# Designing a minibinder against very short patch repair endonuclease

The surface covered by the binder ran from an arginine-rich strand, across an acidic patch, to a group of aromatic side chains bordered by a basic loop. It belonged to very short patch repair endonuclease, a DNA repair enzyme, here from the PVC group of bacteria. The 70-residue binder met it with an extended N-terminal segment and two helices. None of the binders was made or tested, and all structures and binding effects are computed predictions.

Target sequence: MPCEDPAQRSRIMAAVRSRDTAPELLVAGCLRRAGVRYRRDVARLPGRPDFLLIDAGIALFVHGCFWHGHDCARGARVPKRNRGYWQAKVARNRARDRRVARELRDLGYSVWTLWECRLKQGLPTRLLKEVELRTG

Starting design: QENEEPNEDLTEEEIYIRRFLKEVRYRVKDRLYYAMYEGEEPEYSLSEEEFQFYAYLLDEIERYLFGEDQ

Predicted complex (target, then binder):
């Protein structure tokens, strides 16, 4: 881009380089290492879960902490700009999360949320225990 | 060995498009997040027009992926 100034281009490249591995890929890696069978992109279930742990009947949602209102440092941050828009978006996401969880439970699934802030710690021990109980 | 079971509901092309859009969604959300909190930093700032574009793009991606208004 010949019209781009060096500072502008540097800012763009820094933003690109700052991104980590997509959270869903981290979760998939954890599931593989744990030997858990799973299906991704489960479009026919309510809420279209990111993962279905097939043998255990567990629907997993990988949620961004801010975007779904998680009670953690990242989720609790107050936006500096466009606060009304973001408050409304988070409220809609939370309402949808509650409805989807109810619908899935009515179908017999266990529903788990995996928060991005905790993904580098691996899968929750309680989740792995539930998998064992439901498949053992 | 691979623990991922085949998707029963989607074609290979649909799976590819969805996974690509999920990656784009992650990057767009990250960009918007930093602009909201670190937008005064030169590397993360967004003009109002840029913000509206990313917000619109995010909404459209989510409509495709989840099939509901957000």
């Amino acid at each position: 881009m010949p019209c781009e100034d060096p500072a502008q281009r540097s800012r763009i490249m820094a933003a690109v380089r700052s991104r980590d591995t997509a959270p869903e890929l981290l979760v998939a890696g954890c599931l593989r290492r744990a030997g858990v069978r799973y299906r991704r992109d489960v479009a026919r279930l309510p809420g279209r879960p990111d993962f279905l742990l097939i043998d255990a009947g567990i629907a997993l949602f990988v949620h961004g902490c801010f975007w779904h209102g998680h009670d953690c440092a990242r989720g609790a941050r107050v936006p500096k700009r466009n606060r009304g828009y973001w408050q409304a978006k988070v409220a809609r996401n939370r309402a949808r999360d509650r409805r989807v969880a109810r619908e899935l439970r009515d179908l017999g699934y266990s529903v788990w949320t995996l928060w991005e802030c905790r993904l580098k710690q691996g899968l929750p021990t309680r989740l792995l225990k539930e998998v064992e109980l439901r498949t053992g | 060995q691979e623990n991922e079971e085949p998707n029963e509901d989607l074609t290979e092309e649909e799976i590819y498009i969805r996974r690509f859009l999920k990656e784009v969604r992650y990057r767009v959300k990250d960009r918007l997040y930093y602009a909201m909190y670190e937008g005064e930093e030169p590397e993360y700032s967004l003009s109002e027009e840029e913000f509206q574009f990313y917000a619109y793009l995010l909404d459209e991606i989510e409509r495709y992926l989840f099939g509901e208004d957000q």

Each mutant was built on and compared with the working design, the best found up to that point. Residues belong to the binder unless identified as the target's.

## The basic residues and the edge of the strand

The first mutant combined R18E, D30L and E68A. R18 had lain near the like-charged target R48, while D30 had formed a salt bridge with target R74, and E68 with target R96 and R99. For binding, the set was predicted to be neutral. E18 paired with target R48, but L30 and A68 made no lasting contact, so the gain may have offset the lost bridges.

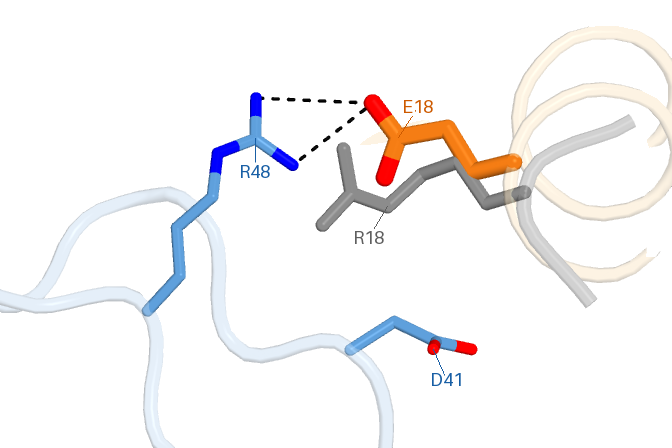
R18E beside target D41 and R48, with the old side chain gray, the new one orange and target residues blue. Each close-up shows one of several predicted models, with close polar atoms joined by dashes; the description keeps to bonds found in a majority of the models.

Next came E2R, E4D and F66I. E2 had grazed target R32, E4 had rested on target Y38 and R40, and F66 on target R96. The modelled grip neither tightened nor loosened. R2 found no steady partner and D4 kept only target Y38, while I66 still met target R96, suggesting that this contact needed no aromatic ring.

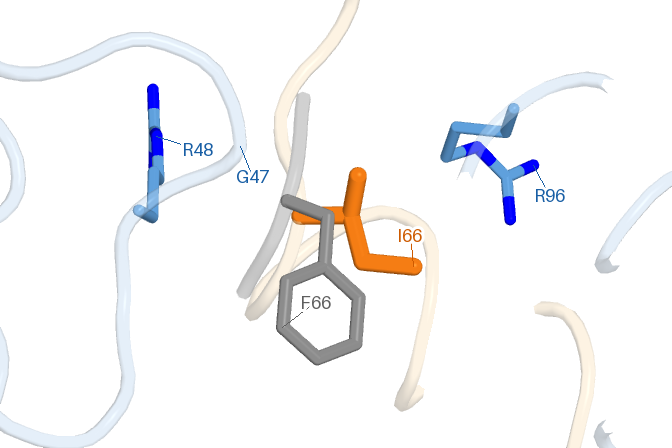
F66I with target G47, R48 and R96.

N3P replaced an asparagine that lay against target R32, G35, V36 and Y38 and hydrogen-bonded to the backbone there. The predicted outcome for engagement was no change. Proline lost the side-chain hydrogen bonds but still touched target R32 and Y38, and its retained backbone pairing with the latter perhaps mattered more.

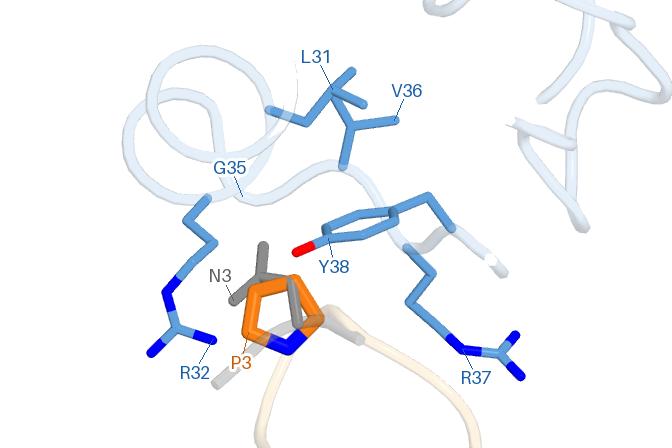
N3P with target L31, R32 and G35 to Y38.

E4Q, L46A and L58M altered residues that had contacted, respectively, target Y38 and R40, target R81 through the binder's backbone, and target W67. The direction of predicted binding was downward. Q4 added a hydrogen bond to target Y38, but A46 lost its bond and M58 only brushed target Y85 and K89. Either loss could have contributed.

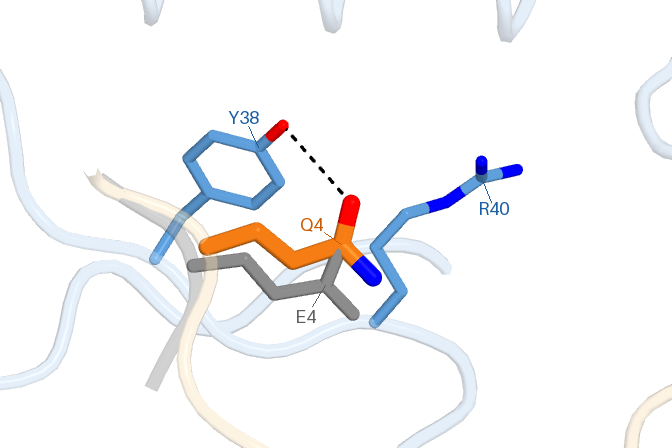
E4Q with target Y38 and R40.

Another mutant carried L10W, K29Y, E40D and D59E. L10 had touched target A43 and K29 target W67, while E40 had skimmed target K80 and D59 had paired with target K89. In essence, these substitutions moved predicted binding nowhere. W10 gained a bond to the backbone of target D41, Y29 reached target K89, E59 added target R92, and D40 remained peripheral. The departure of L58 from target W67 may have cancelled these gains. The starting sequence was still the working design.

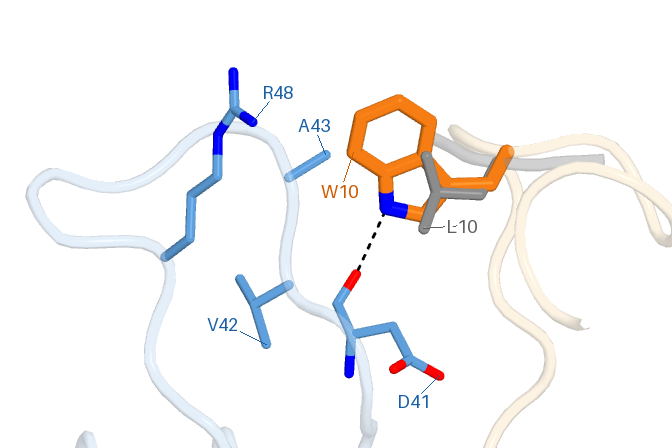
L10W with target D41, V42, A43 and R48.

## The first helix and its flanking loops

E38Y changed a residue at the end of the first helix that had only grazed target R77. For binding, it was predicted to be beneficial, and it entered the working design. The tyrosine also merely grazed target R77, and L65 lost a backbone hydrogen bond to target R48, so the contacts did not explain the gain.

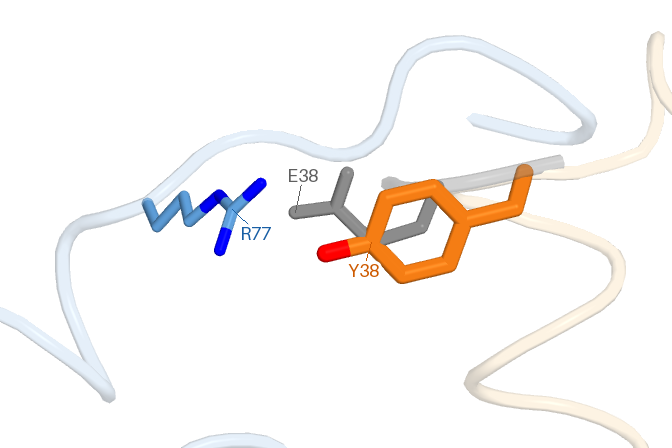
E38Y with target R77.

Y44W enlarged a loop residue resting on target M13. The computed grip was neither tighter nor looser, and tyrosine was retained. Tryptophan met the same methionine, its larger ring apparently adding nothing useful.

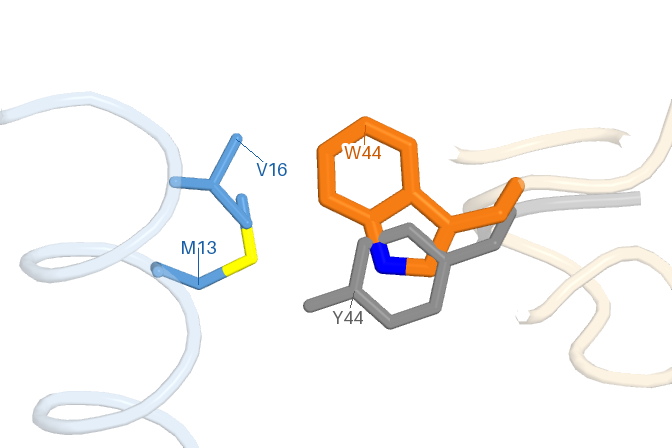
Y44W with target M13 and V16.

N3Y, K29Q and Y34L were made together. N3 had lain at the start of the target strand, K29 on target W67, and Y34 on target V16. The predicted outcome was an improvement, and all three were carried forward. Y3 kept the backbone pairing and added target R37, Q29 stayed on target W67, and L34 added target M13. Y26 also replaced K22 as the partner of target E24. Broader packing may have helped, although this mutant alone could not apportion the credit.

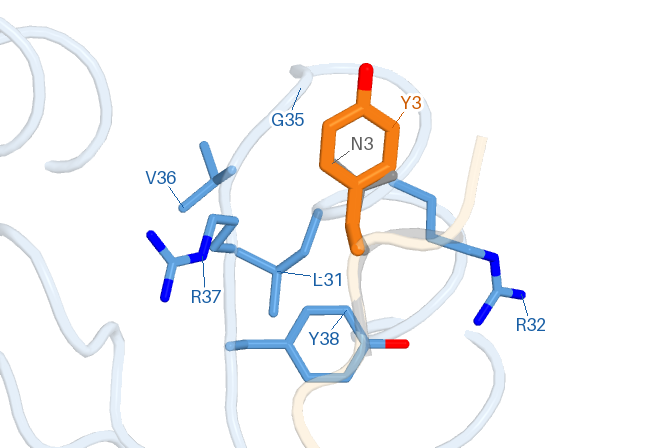
N3Y with target L31, R32 and G35 to Y38.

Q29K then restored lysine where glutamine had touched target W67. Predicted binding turned downward, so Q29 stayed. Lysine touched the same tryptophan, but target E24 switched back from Y26 to K22, and Y33 left target I12. This reversal isolated a preference for glutamine, possibly because a neutral amide suited the largely basic surface better than another positive charge. Removing the charge was not always sufficient, since the mutant containing K29Y had brought no gain.

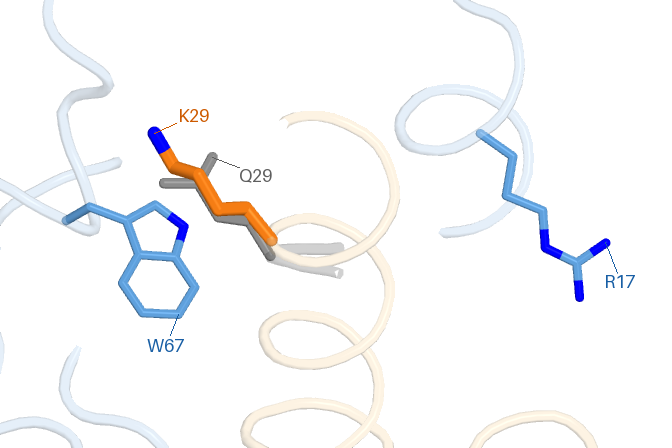
Q29K with target R17 and W67.

## The strand contacts

N7V, R27Y, G39W and G67T followed. N7 had hydrogen-bonded to the backbone of target R40 and D41, R27 had lacked a steady partner, and the glycines had skimmed target R81 and R48, respectively. Together they pushed predicted binding downward and were discarded. The binder shifted, with W39 against target R81, the T67 backbone bonded to target R48, and Y27 unengaged. V7 could not reproduce the amide's hydrogen bonds, a plausible cost, though replacing loop glycines may also have strained the backbone.

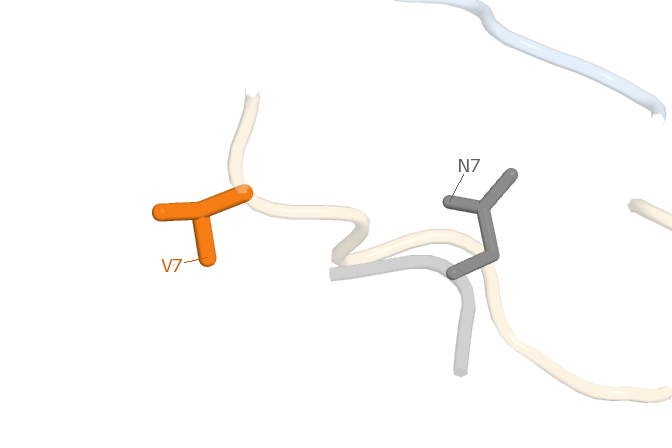
N7V, with the old binder laid onto the new pose and no target residue near enough to draw.

E5V, R27W and F51I were combined next. E5 had formed a salt bridge with target R37, R27 had been free, and F51 had rested on target N82 and Y85. For binding, the combination was predicted to be detrimental, and it was not kept. V5 preserved backbone pairing with target Y38 but lost the bridge, W27 found no partner, and I51 made only glancing contacts. The missing charge pair or the thinner packing could have been responsible.

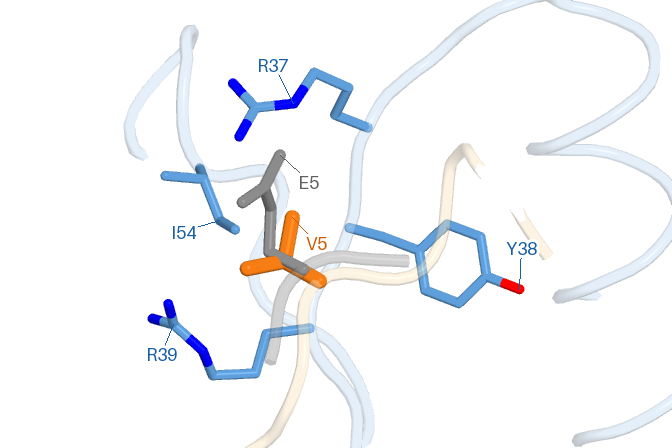
E5V with target R37, Y38, R39 and I54.

## The acidic patch and the aromatic cluster

K22R, Y26R, Y37W and Y38E all lay in the first helix. K22 had paired with target D41 and D50, and Y26 had touched target P23 and E24. Y37 had covered target I12, F66 and R77 to P79, while Y38, in this working design, had reached target E4, R9, I12 and M13. The modelled grip neither tightened nor loosened, and the working design stood. Both arginines bridged to target E24, whereas W37 covered less and E38 disengaged. Better charge pairing may have balanced the lost packing.

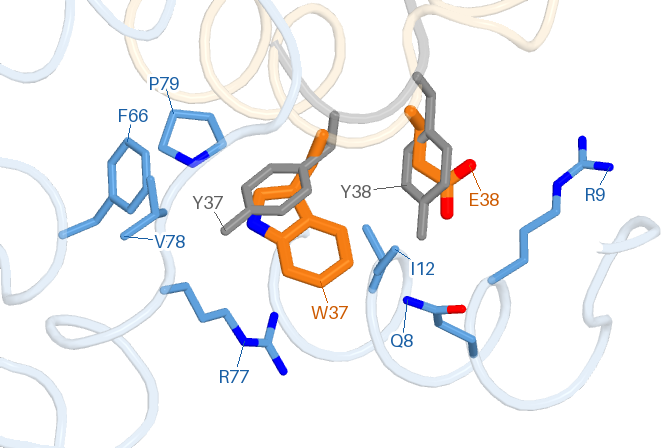
Y37W and Y38E with target Q8, R9, I12, F66 and R77 to P79.

Q1N, Y37F and F66Q altered the unengaged Q1, a tyrosine bonded to the backbone of target R77, and a phenylalanine now only skimming target G47, R48 and D50. The predicted outcome for engagement was no change, and the mutant was set aside. N1 reached target R32 and Y38, and Q66 met target R96. F37 kept most of the packing, losing the bond to target R77 while its backbone bonded to target K80. These exchanges appeared to even out.

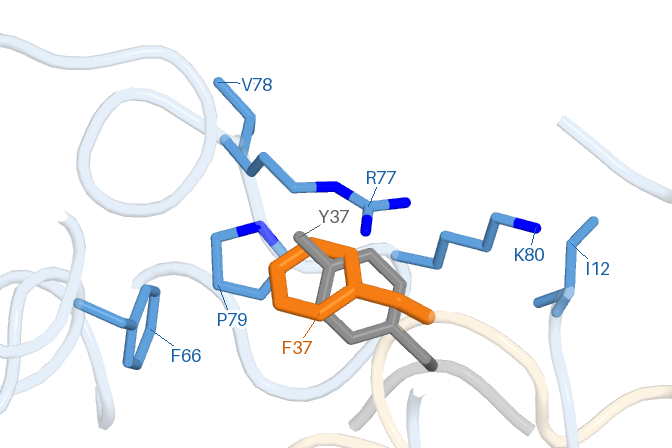
Y37F with target I12, F66 and R77 to K80.

In the mutant bearing A35L, E41Y, F51W and E68M, E41 had paired with target R9 and F51 had lain on target N82 and Y85. A35 and E68 had brushed target R81 and R96, respectively. The direction of computed binding was downward, and none was retained. Y41 traded the salt bridge for contacts with target C3 and Q8, W51 kept the same partners, L35 remained marginal and M68 was free. Losing acidic residues near a basic surface, or adding bulk, may have been the cause.

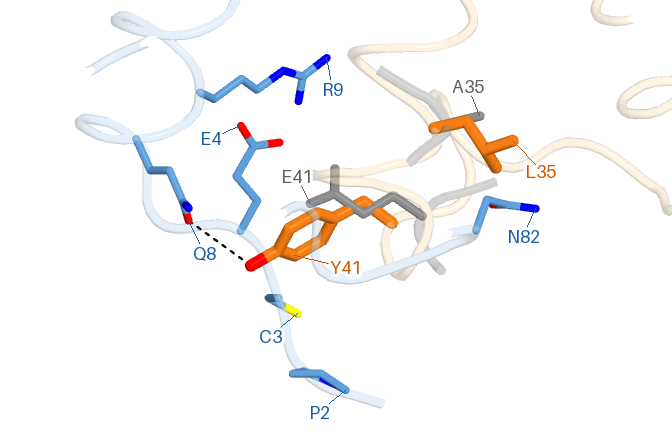
E41Y and A35L with target P2, C3, E4, Q8, R9 and N82.

Q1N, Y37F and F66Q then returned alongside F51M, which replaced the ring lying on target N82 and Y85. This set pushed predicted binding upward and became the working design. The binder shifted, M51 settled against target R81 and W86, and the other three repeated their earlier contacts. Since those three had been neutral together, the comparison pointed to F51M, at least in this background. A flexible, unbranched chain may have fitted beside target W86 better than phenylalanine, isoleucine or tryptophan.

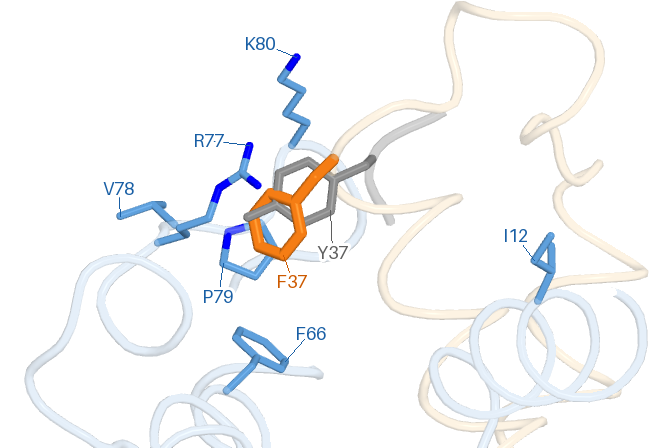
Y37F among target I12, F66 and R77 to K80.

E4D, K22Y and L46F changed residues that had contacted, respectively, target Y38 and R40, the acidic target E24, D41 and D50, and target R81. For binding, they were predicted to be detrimental. F46 preserved the backbone bond and D4 again lost target R40. Y22 touched target E24 and hydrogen-bonded to target D50 but could form no salt bridges. As E4D had appeared in a neutral mutant, the lost charge at position 22 was the likeliest cause, though it was not isolated.

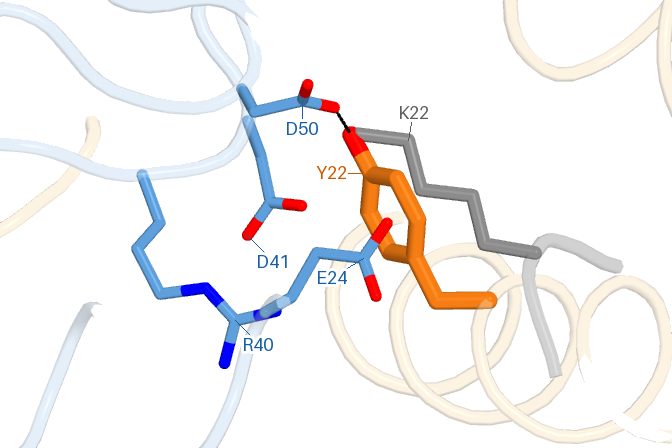
K22Y with target E24, R40, D41 and D50.

## The interface as a whole

The best design carried Q1N, N3Y, K29Q, Y34L, Y37F, E38Y, F51M and F66Q, and was predicted to bind far better than the start, with a confidently modelled interface.

Final design: NEYEEPNEDLTEEEIYIRRFLKEVRYRVQDRLYLAMFYGEEPEYSLSEEEMQFYAYLLDEIERYLQGEDQ

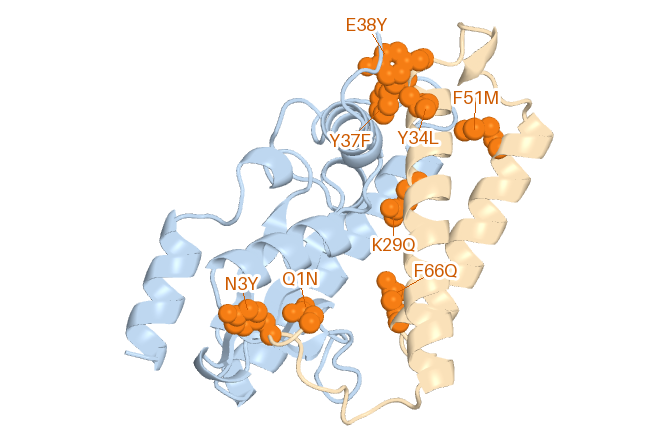
The final complex, with the target pale blue, the binder pale orange and side chains that differ from the start as orange spheres.

Along the target strand, the predictions favored an extended segment whose backbone paired with target Y38 at positions 3 and 5, with tyrosine at 3, an acid at 5 and a hydrogen-bonding amide at 7. They favored a positive side chain at 22 facing the acidic patch, and the best design kept acids at 48, 59 and 62 opposite target R81 and K89.

Around target F66, W67 and W86, the modelled interface rested on hydrophobic and aromatic residues at 32, 33, 36, 37, 51 and 58. The best-supported individual preferences were glutamine over lysine at 29, methionine at 51 and tyrosine at 38, the last without a clear structural reason. On the weaker evidence of combined substitutions, the predictions argued against valine at 5 or 7, loss of the charge at 22, and β-branched or larger side chains at 51. Adding tryptophan brought no predicted improvement in any mutant in which it was tried.